# Side chains at the interface of a minibinder and a Tll0287-like protein

The target is a Tll0287-like domain-containing protein from Pseudomonadota. The sequence used here may represent one domain of it.

Target sequence: MTSKTILYALLALAAAPAWADEVSQYAEESRAIVTPFMQQLMVENRKAIMEGGPESAIGVCKKIAPRMAGDLSRQHGIRLTRVSLKVRNPLLGTADAWEQATLLQFEERLAKGEKPEALEAAEIVNEPNGRYFRYMKGIVLQQGCVVCHGPSELMSAKVKARLAEDYPHDQATGYTPGQLRGGVSVKRRL

The starting design is a 64-residue minibinder: MTQFDLMLDNMYEFGKTYKKSDSYEEFVEAVEEFLEEKGYTDENYPPMTEEELRMLYDYFRDAQ

The two are predicted to dock like this:
């Protein structure tokens, strides 16, 4: 009396898809660009505050940050930009569909207790004209950022006047520390 | 890192305790008390200059 037992072995060889290894490589390259970019912007903001007071930091956002982003974009063959759901510069800061979805996911992750440092996203997407690598690093508001992005009662009259002059349609105030301010977005044609 | 850098990193928390009626001298005392409560003392962090203290004072007085 012989019973044939059909043994279905689940081979748990979860071979990572080839594109997942590619995603990790591009994510590492993007992080290597974005981290120094964010650090240098903090240096430029501090310098502007020291030289001309907190309202001078608006000039960093207006002039220096777009120039640095443009230089890095040309140097690396990418699109590097800062985007937000509450926009200060509508030309440069308006998030596309992928960026909007990613920023909303980052807000959900923060609400679930993820650390600000963990807020990255990376994937390969198909668009009508080609394949792209997309990367974002979250920008979480720190206590010092309230001078330009905080509640009205923590923003000086000089800062508010400079914002009204330079960004009359600004949406990027009323944040408190720990809230998602936006993201640094990298788009690379594959 | 200086005590000024630490104050910039704590603008929200300190700002919630700021009193507009404070004189410059009273403001400086409040800042020193805040730094002491946080453990950011002169032994570990270079103190603020007069210019830096004046900048912070002017900022908070102008805020609201």
């Amino acid at each position: 009396m012989t019973s044939k037992t059909i043994l279905y072995a689940l081979l748990a060889l979860a071979a990572a898809p080839a594109w997942a290894d590619e995603v990790s490589q591009y994510a590492e390259e993007s992080r290597a660009i974005v981290t120094p970019f964010m650090q240098q912007l903090m240096v430029e903001n501090r310098k502007a505050i020291m030289e001309g007071g907190p309202e001078s930091a608006i000039g960093v956002c207006k002039k220096i940050a777009p120039r640095m982003a443009g230089d890095l974009s040309r140097q690396h063959g990418i699109r590097l930009t800062r985007v937000s759901l509450k926009v200060r510069n509508p030309l440069l800061g308006t998030a596309d569909a992928w960026e909007q979805a990613t920023l909303l996911q980052f807000e959900e992750r923060l609400a679930k207790g993820e650390k600000p440092e963990a807020l990255e996203a990376a994937e390969i997407v198909n668009e009508p004209n080609g394949r792209y690598f997309r990367y974002m690093k979250g920008i979480v508001l720190q206590q010092g950022c309230v001078v330009c992005h905080g509640p009205s009662e923590l923003m000086s009259a000089k800062v508010k006047a400079r914002l009204a002059e330079d960004y009359p349609h600004d949406q990027a105030t009323g944040y408190t520390p720990g809230q998602l301010r936006g993201g640094v977005s990298v788009k690379r044609r594959l | 890192m200086t005590q000024f850098d630490l104050m910039l990193d704590n603008m929200y928390e300190f700002g919630k305790t700021y009193k507009k009626s404070d004189s410059y001298e009273e403001f400086v005392e409040a800042v020193e008390e805040f730094l002491e409560e946080k453990g950011y003392t002169d032994e570990n962090y270079p103190p603020m200059t007069e210019e830096e203290l004046r900048m912070l004072y002017d900022y908070f007085r102008d805020a609201q």

The site on the target is mostly helical. One side presents the positively charged Arg46 near hydrophobic Ile49, Met50 and Pro54. The other includes Gln143, Gly144, Val146 and Val147, the stretch from Ser152 to Ser156, Lys160, and the loop residues Thr176 and Pro177.

All structures and binding effects described here are computed predictions, not measurements. Each trial modifies the current lead, the best design so far.

## The first helix and target Arg46

Trial 1 introduces L8M, M11F, D22K and E33A, and predicted binding is improved. The starting design has no reliable placement on the target, but this variant does. In the binder's first helix, Met8 rests against target Arg46 and forms a backbone-to-backbone hydrogen bond with target Gly144, while Phe11 covers target Val146 and Val147. An aromatic ring plausibly suits these hydrophobic valines. Binder Lys22, in a loop, and Ala33, in the second helix, make no lasting target contact. No substitution can be credited alone, and all four carry forward into the current lead.

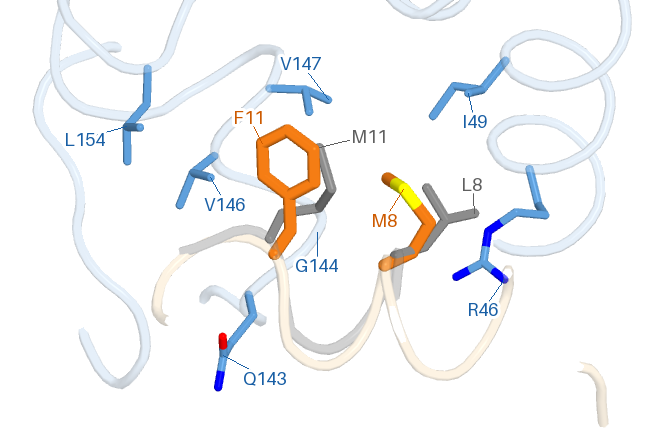
L8M and M11F, with old side chains in gray, new ones in orange, and target residues including Arg46, Gly144, Val146 and Val147 in blue. Each close-up shows one of several predicted models, with close polar atoms joined by dashes; the discussion ignores those that don't recur across predictions.

Trial 2 combines D5Y, E13I and Y59F, and predicted binding is greatly reduced. In the current lead, binder Asp5 forms a salt bridge with target Arg46, and the backbone of binder Glu13 hydrogen-bonds to target Gln143. Tyr59, in the binder's third helix, hydrogen-bonds to the target backbone at Val147, Leu154 and Ser156. The variant lacks both the Asp5 charge and the Tyr59 hydroxyl, and either loss could explain why it no longer docks reliably.

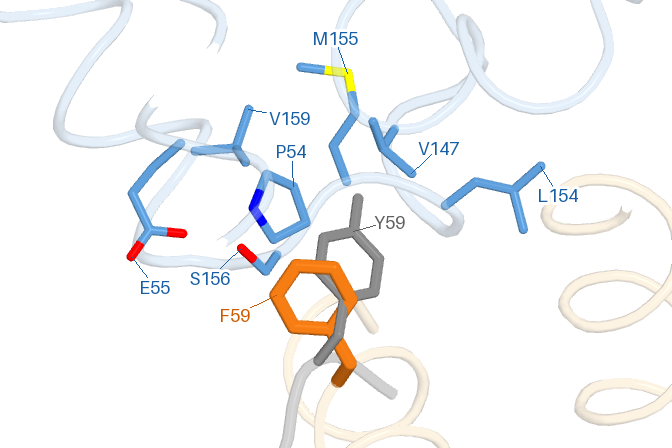
Y59F, with target residues including Pro54, Val147, Leu154 and Ser156.

Trial 3 makes D5A, D9E and A63F, with a strongly negative predicted effect. Binder Asp5 and Asp9 both pair with target Arg46 in the current lead. Alanine removes one charge, and glutamate puts the other on a longer arm. Phenylalanine also adds bulk in the third helix, where binder Ala63 only grazes target residues 153 to 156. Any of these could account for the variant's uncertain placement.

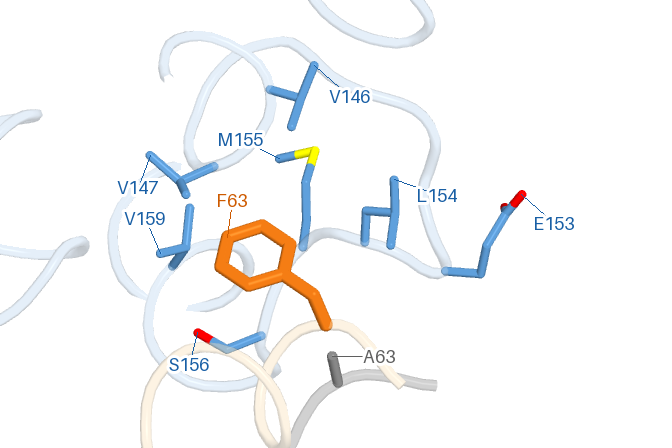
A63F overlaid on the current lead's pose, with target Glu153, Leu154, Met155 and Ser156.

In trial 4, M8W, D9R and Q64Y are predicted to diminish binding sharply. Arginine at binder position 9 replaces a salt bridge with likely repulsion from target Arg46, and tryptophan may be too broad for the space binder Met8 occupies. The binder's terminal Gln64 has only faint contacts to lose. No dependable complex emerges to separate these effects.

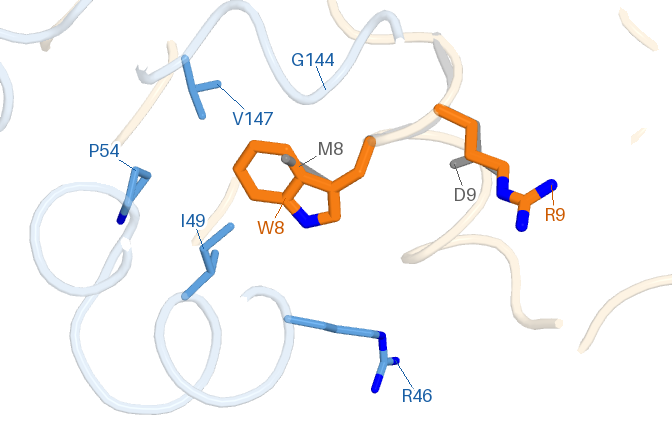
M8W and D9R, with target residues including Arg46, Ile49 and Gly144.

## The surface around target Gln143

Trial 5 tests Y12E alone, and predicted binding falls steeply. Tyr12, in the binder's first helix, lies against target Gln143, Val146, Leu154, Thr176 and Pro177, and its backbone hydrogen-bonds to that glutamine. With glutamate here, the binder has no settled position. The likely reason is that a smaller, charged side chain cannot replace a ring spread across this largely nonpolar surface.

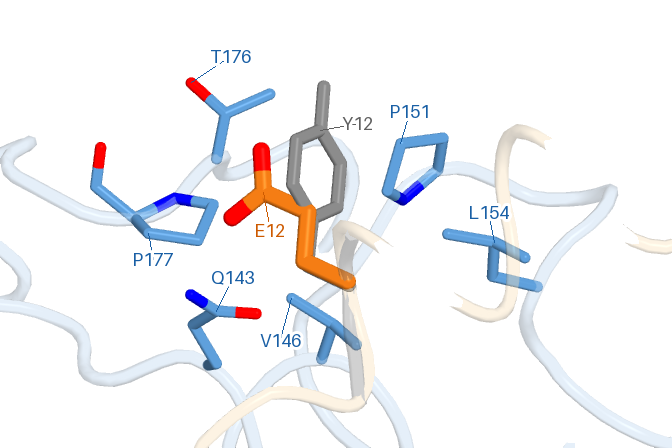
Y12E overlaid on the current lead's pose, with target Gln143, Val146, Leu154, Thr176 and Pro177.

Trial 6 brings together D5E, N10I, F11I and Y12F, and predicted binding is reduced. The substitutions lengthen an acidic partner of target Arg46, remove the ring over the target valines and strip the hydroxyl from binder Tyr12. Binder Asn10, which only brushes target Gln143, becomes hydrophobic. Docking turns uncertain although much of the chemistry is conserved, hinting that exact shape matters along this helix.

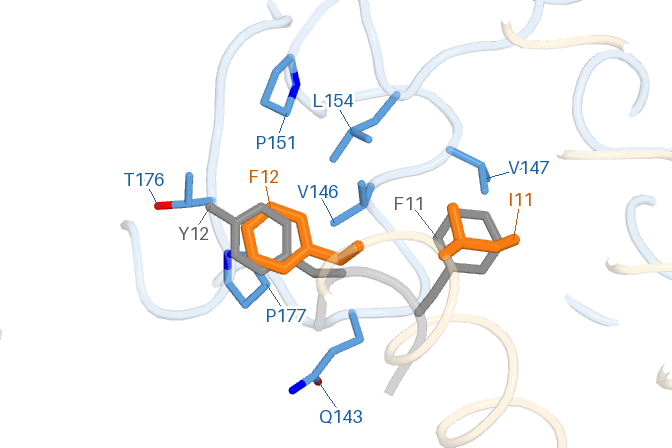
Y12F and F11I, with target residues including Gln143, Val146, Val147 and Pro177.

For trial 7, the substitutions are N10Q, E13R, E52A and Q64Y, and the predicted effect is strongly negative. In the current lead, binder Asn10, Glu52 and Gln64 make only glancing contacts, with target Gln143, Met50 and the Glu153 region respectively. Binder Glu13 engages target Gln143 through its backbone. These contacts do not readily explain the loss of a defined complex, though the shift toward positive charge may contribute.

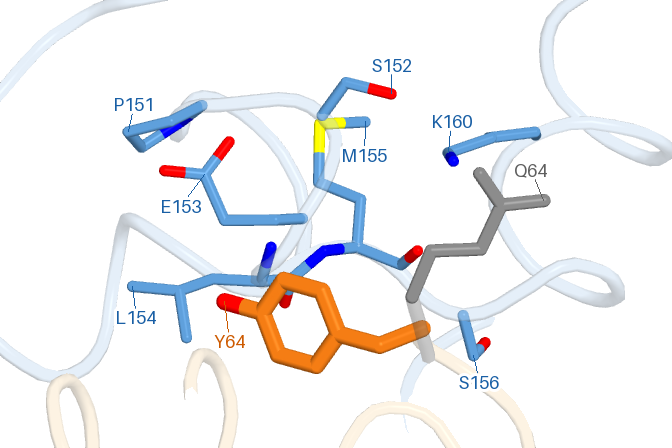
Q64Y overlaid on the current lead's pose, with target Glu153, Leu154, Met155 and Lys160.

Trial 8 applies M8L, F11M and A63Q, a set predicted to diminish binding. Binder positions 8 and 11 revert to their starting residues, and placement again becomes unreliable. This fits a role for methionine against target Arg46 and phenylalanine against the target valines, but the larger side chain at binder position 63 could also be responsible.

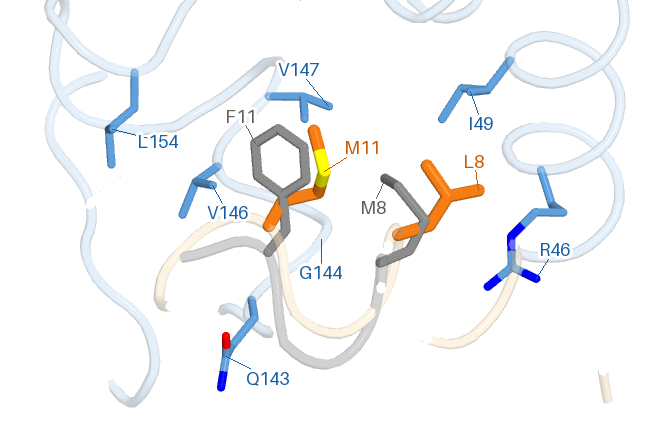
M8L and F11M, with target residues including Arg46, Gly144, Val146 and Val147.

With F11G, Y12I and Y59L in trial 9, predicted binding is greatly reduced. The binder gives up aromatic rings that together cover much of the site, including target Pro54, Val146, Val147, Leu154 and Pro177, and no clear binding mode remains. The smaller replacements probably leave gaps, and glycine may also loosen the first helix.

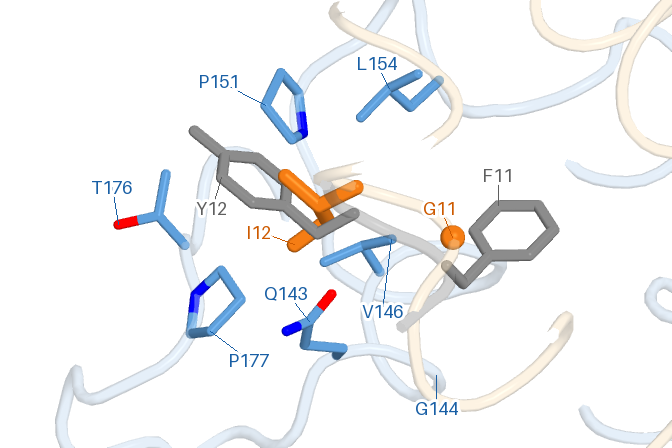
Y12I and F11G overlaid on the current lead's pose, with target Gln143, Val146, Leu154 and Pro177.

Trial 10 tests E13D alone, which is predicted to boost binding. Binder Asp13 keeps the backbone hydrogen bond to target Gln143 and adds a side-chain hydrogen bond to the same residue. Aspartate has glutamate's charge but is one methylene shorter, which seems to position its carboxylate better for the glutamine's amide. E13D joins the current lead.

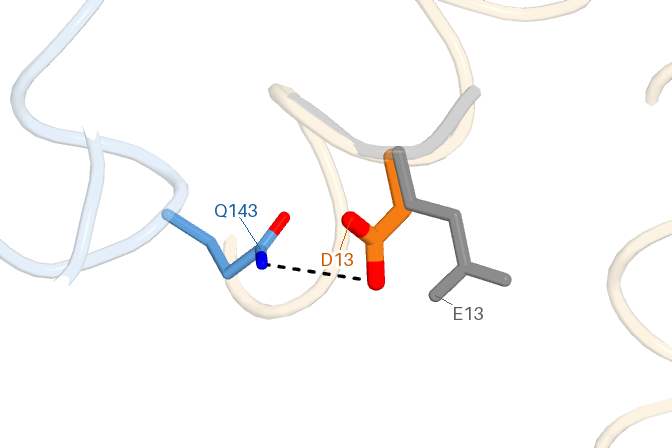
E13D, with target Gln143.

## The flanks at target Met50 and Ser156

Trial 11 combines F4Y, D5S, D13Y and G15S, and predicted binding drops sharply. Binder Phe4, which leans on target Met50, gains a polar hydroxyl, and binder Gly15 gains a side chain near target Leu154. The acidic groups that engage target Arg46 and Gln143 both disappear. Their loss is a plausible cause, but the variant cannot be placed well enough to tell.

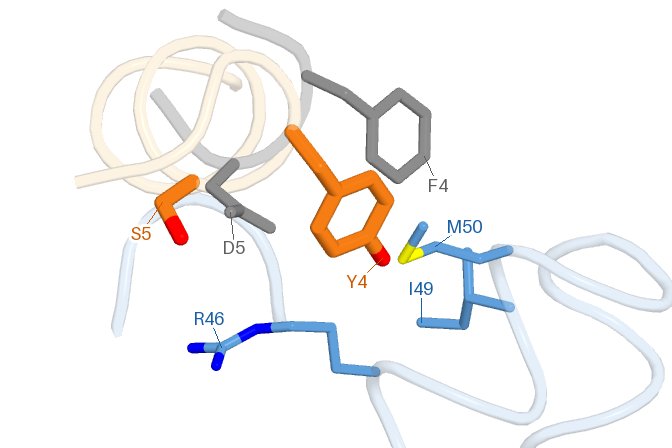
F4Y and D5S, with target Arg46, Ile49 and Met50.

Trial 12 makes N10V, F11H and Y59F, and the predicted effect is strongly negative. Binder Asn10 has little contact to lose, but histidine offers the target valines a smaller, more polar ring than binder Phe11 does. As in trial 2, binder position 59 loses the hydroxyl that bonds to the target backbone, and docking becomes uncertain. The repetition suggests that this hydroxyl matters, although neither trial isolates it.

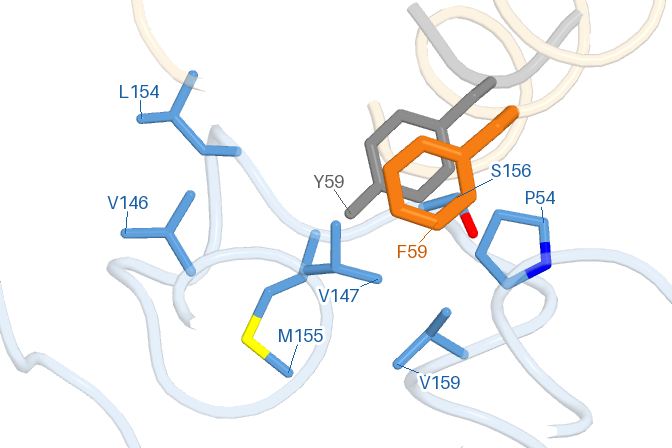
Y59F overlaid on the current lead's pose, with target Pro54, Val147, Leu154 and Ser156.

In trial 13, D13Q, D62I and A63L greatly reduce predicted binding. Glutamine replaces the short acid facing target Gln143. In the binder's third helix, isoleucine replaces Asp62, which sits against target Ser156, and leucine enlarges the neighboring position. A disturbed hydrogen bond or crowding at this edge could explain the lack of a convincing complex.

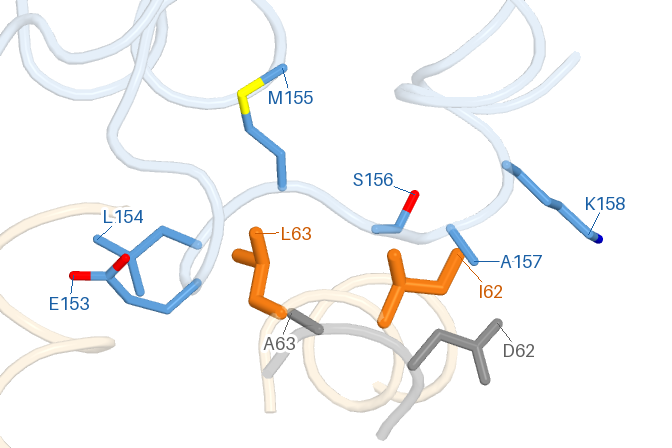
D62I and A63L overlaid on the current lead's pose, with target residues Glu153 through Lys158.

Trial 14 tests A63G alone, and it is predicted to diminish binding severely. Binder Ala63 only skims target residues 153 to 156, so its contacts hardly explain why the variant has no reliable placement. Alanine favors helices far more than glycine does, and the end of the third helix may fray without it.

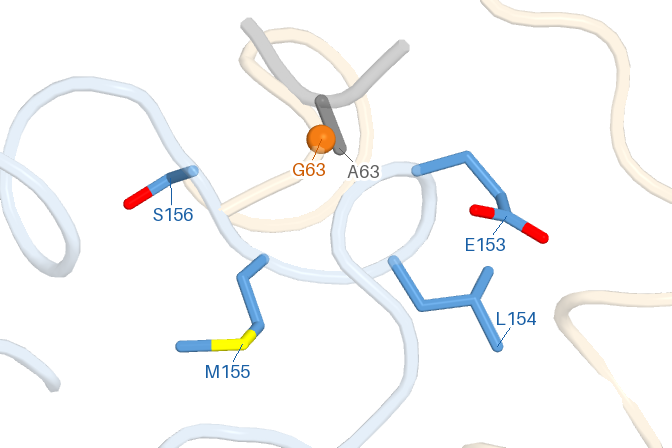
A63G overlaid on the current lead's pose, with target Glu153, Leu154, Met155 and Ser156.

## The rim and the scaffold behind it

Trial 15 introduces K19L, and predicted binding is reduced. In this comparison, neither lysine nor leucine at this position in the binder's first helix holds a target contact. The contacts therefore leave the result unexplained, and the current lead keeps Lys19.

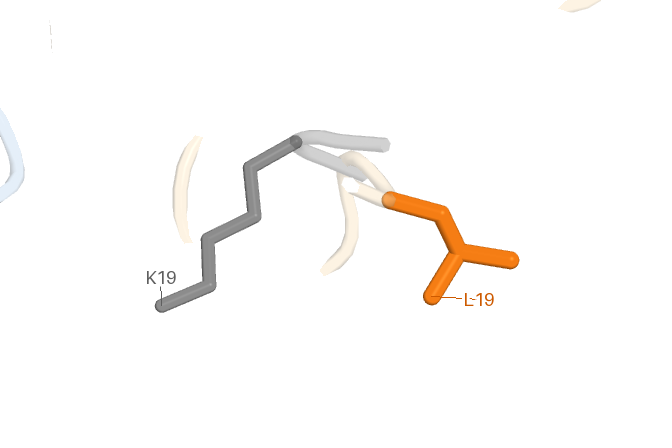
K19L, with no target residue near enough to draw.

Trial 16 combines M1Q, E29K and M55A, and predicted binding is greatly improved. Binder Gln1 settles against target Met50, whereas Met1 has no stable partner. Binder Lys29, in the second helix, makes no lasting target contact. In the third helix, alanine gives up the contacts of binder Met55 with target Ile49 and Pro54.

Other contacts shift too. Binder Phe4 and Met8 now reach target Ile49, and Met8 also presses against target Gly144. Binder Phe11 leaves target Val146, while binder Tyr59 loses its contact with target Pro54 and its hydrogen bond to target Val147. Trimming binder position 55 may let the first helix sit closer, but the individual contributions are unknown. All three substitutions enter the current lead.

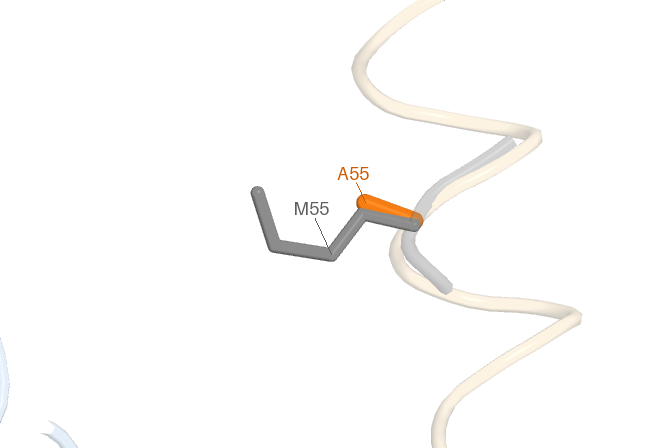
M55A, with the previous binder overlaid on the new pose and no target residue near enough to draw.

Trial 17 makes E32D, with a strongly negative predicted effect. Neither acid, in the binder's second helix, engages the target steadily, yet the interface moves. Binder Phe11 regains target Val146, and binder Tyr59 meets target Pro54 and Val147. Meanwhile, binder Phe4 and Met8 lose their packing against target Arg46, and Met8 also loses that against target Gly144. Aspartate's weaker helix preference may alter the scaffold and thus how the binder sits.

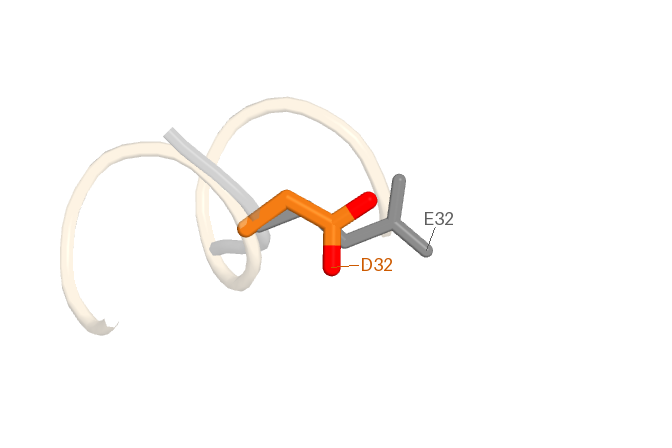
E32D, with the previous binder overlaid on the new pose and no target residue near enough to draw.

Trial 18 tests Y18F, and predicted binding is greatly reduced. Tyr18, in the binder's first helix, has no persistent target contact, yet removing its hydroxyl leaves docking uncertain. The interface offers no explanation, though the hydroxyl might support the binder's own fold.

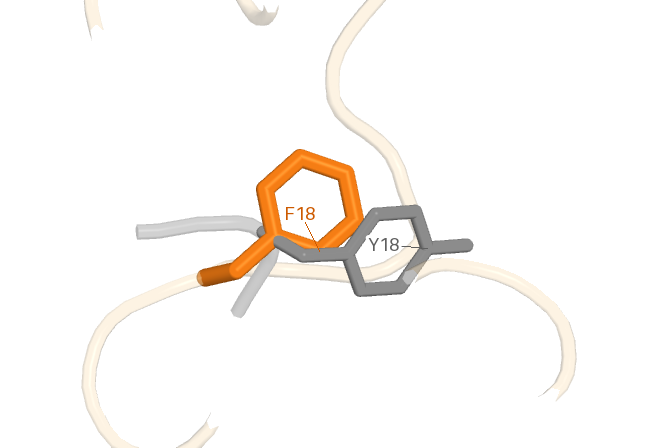
Y18F overlaid on the current lead's pose, with no target residue near enough to draw.

## The interface as a whole

The best design comes from trial 16 and carries M1Q, L8M, M11F, E13D, D22K, E29K, E33A and M55A. Its predicted binding is far better than the starting design's, and its interface is modelled with confidence.

Final sequence: QTQFDLMMDNFYDFGKTYKKSKSYEEFVKAVEAFLEEKGYTDENYPPMTEEELRALYDYFRDAQ

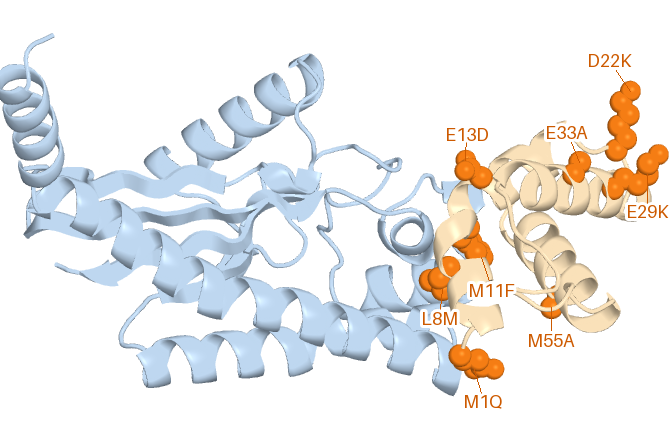
The final complex, with the target in pale blue, the binder in pale orange and side chains that differ from the start as orange spheres.

The predictions favor a binder whose first helix combines acids with hydrophobic side chains. Binder Asp5 and Asp9 pair with target Arg46, and the short Asp13 hydrogen-bonds to target Gln143. The binder's aromatic Phe4 and flexible Met8 cover target Arg46 and Ile49, with Phe4 and Gln1 meeting target Met50. Rings at binder positions 11 and 12 cover target Val147 and the surface around Val146, Leu154 and Pro177. Of these preferences, Tyr12 and Asp13 have the direct support of single substitutions.

In the third helix, the predictions favor binder Tyr59 for bonding to the target backbone at Leu154 and Ser156, with Phe60 and a small, helix-forming Ala63 against target Leu154. At the rim of the final model, binder Gln64 hydrogen-bonds to the backbone of target Glu153. Binder Lys19 forms a salt bridge with that same glutamate, a contact absent at trial 15.

The predictions disfavor variants that remove or reverse the interface acids, shrink the aromatic side chains or put glycine in a helix. They also favor keeping binder Tyr18 and Glu32, where even conservative substitutions greatly reduce predicted binding despite the lack of steady target contact.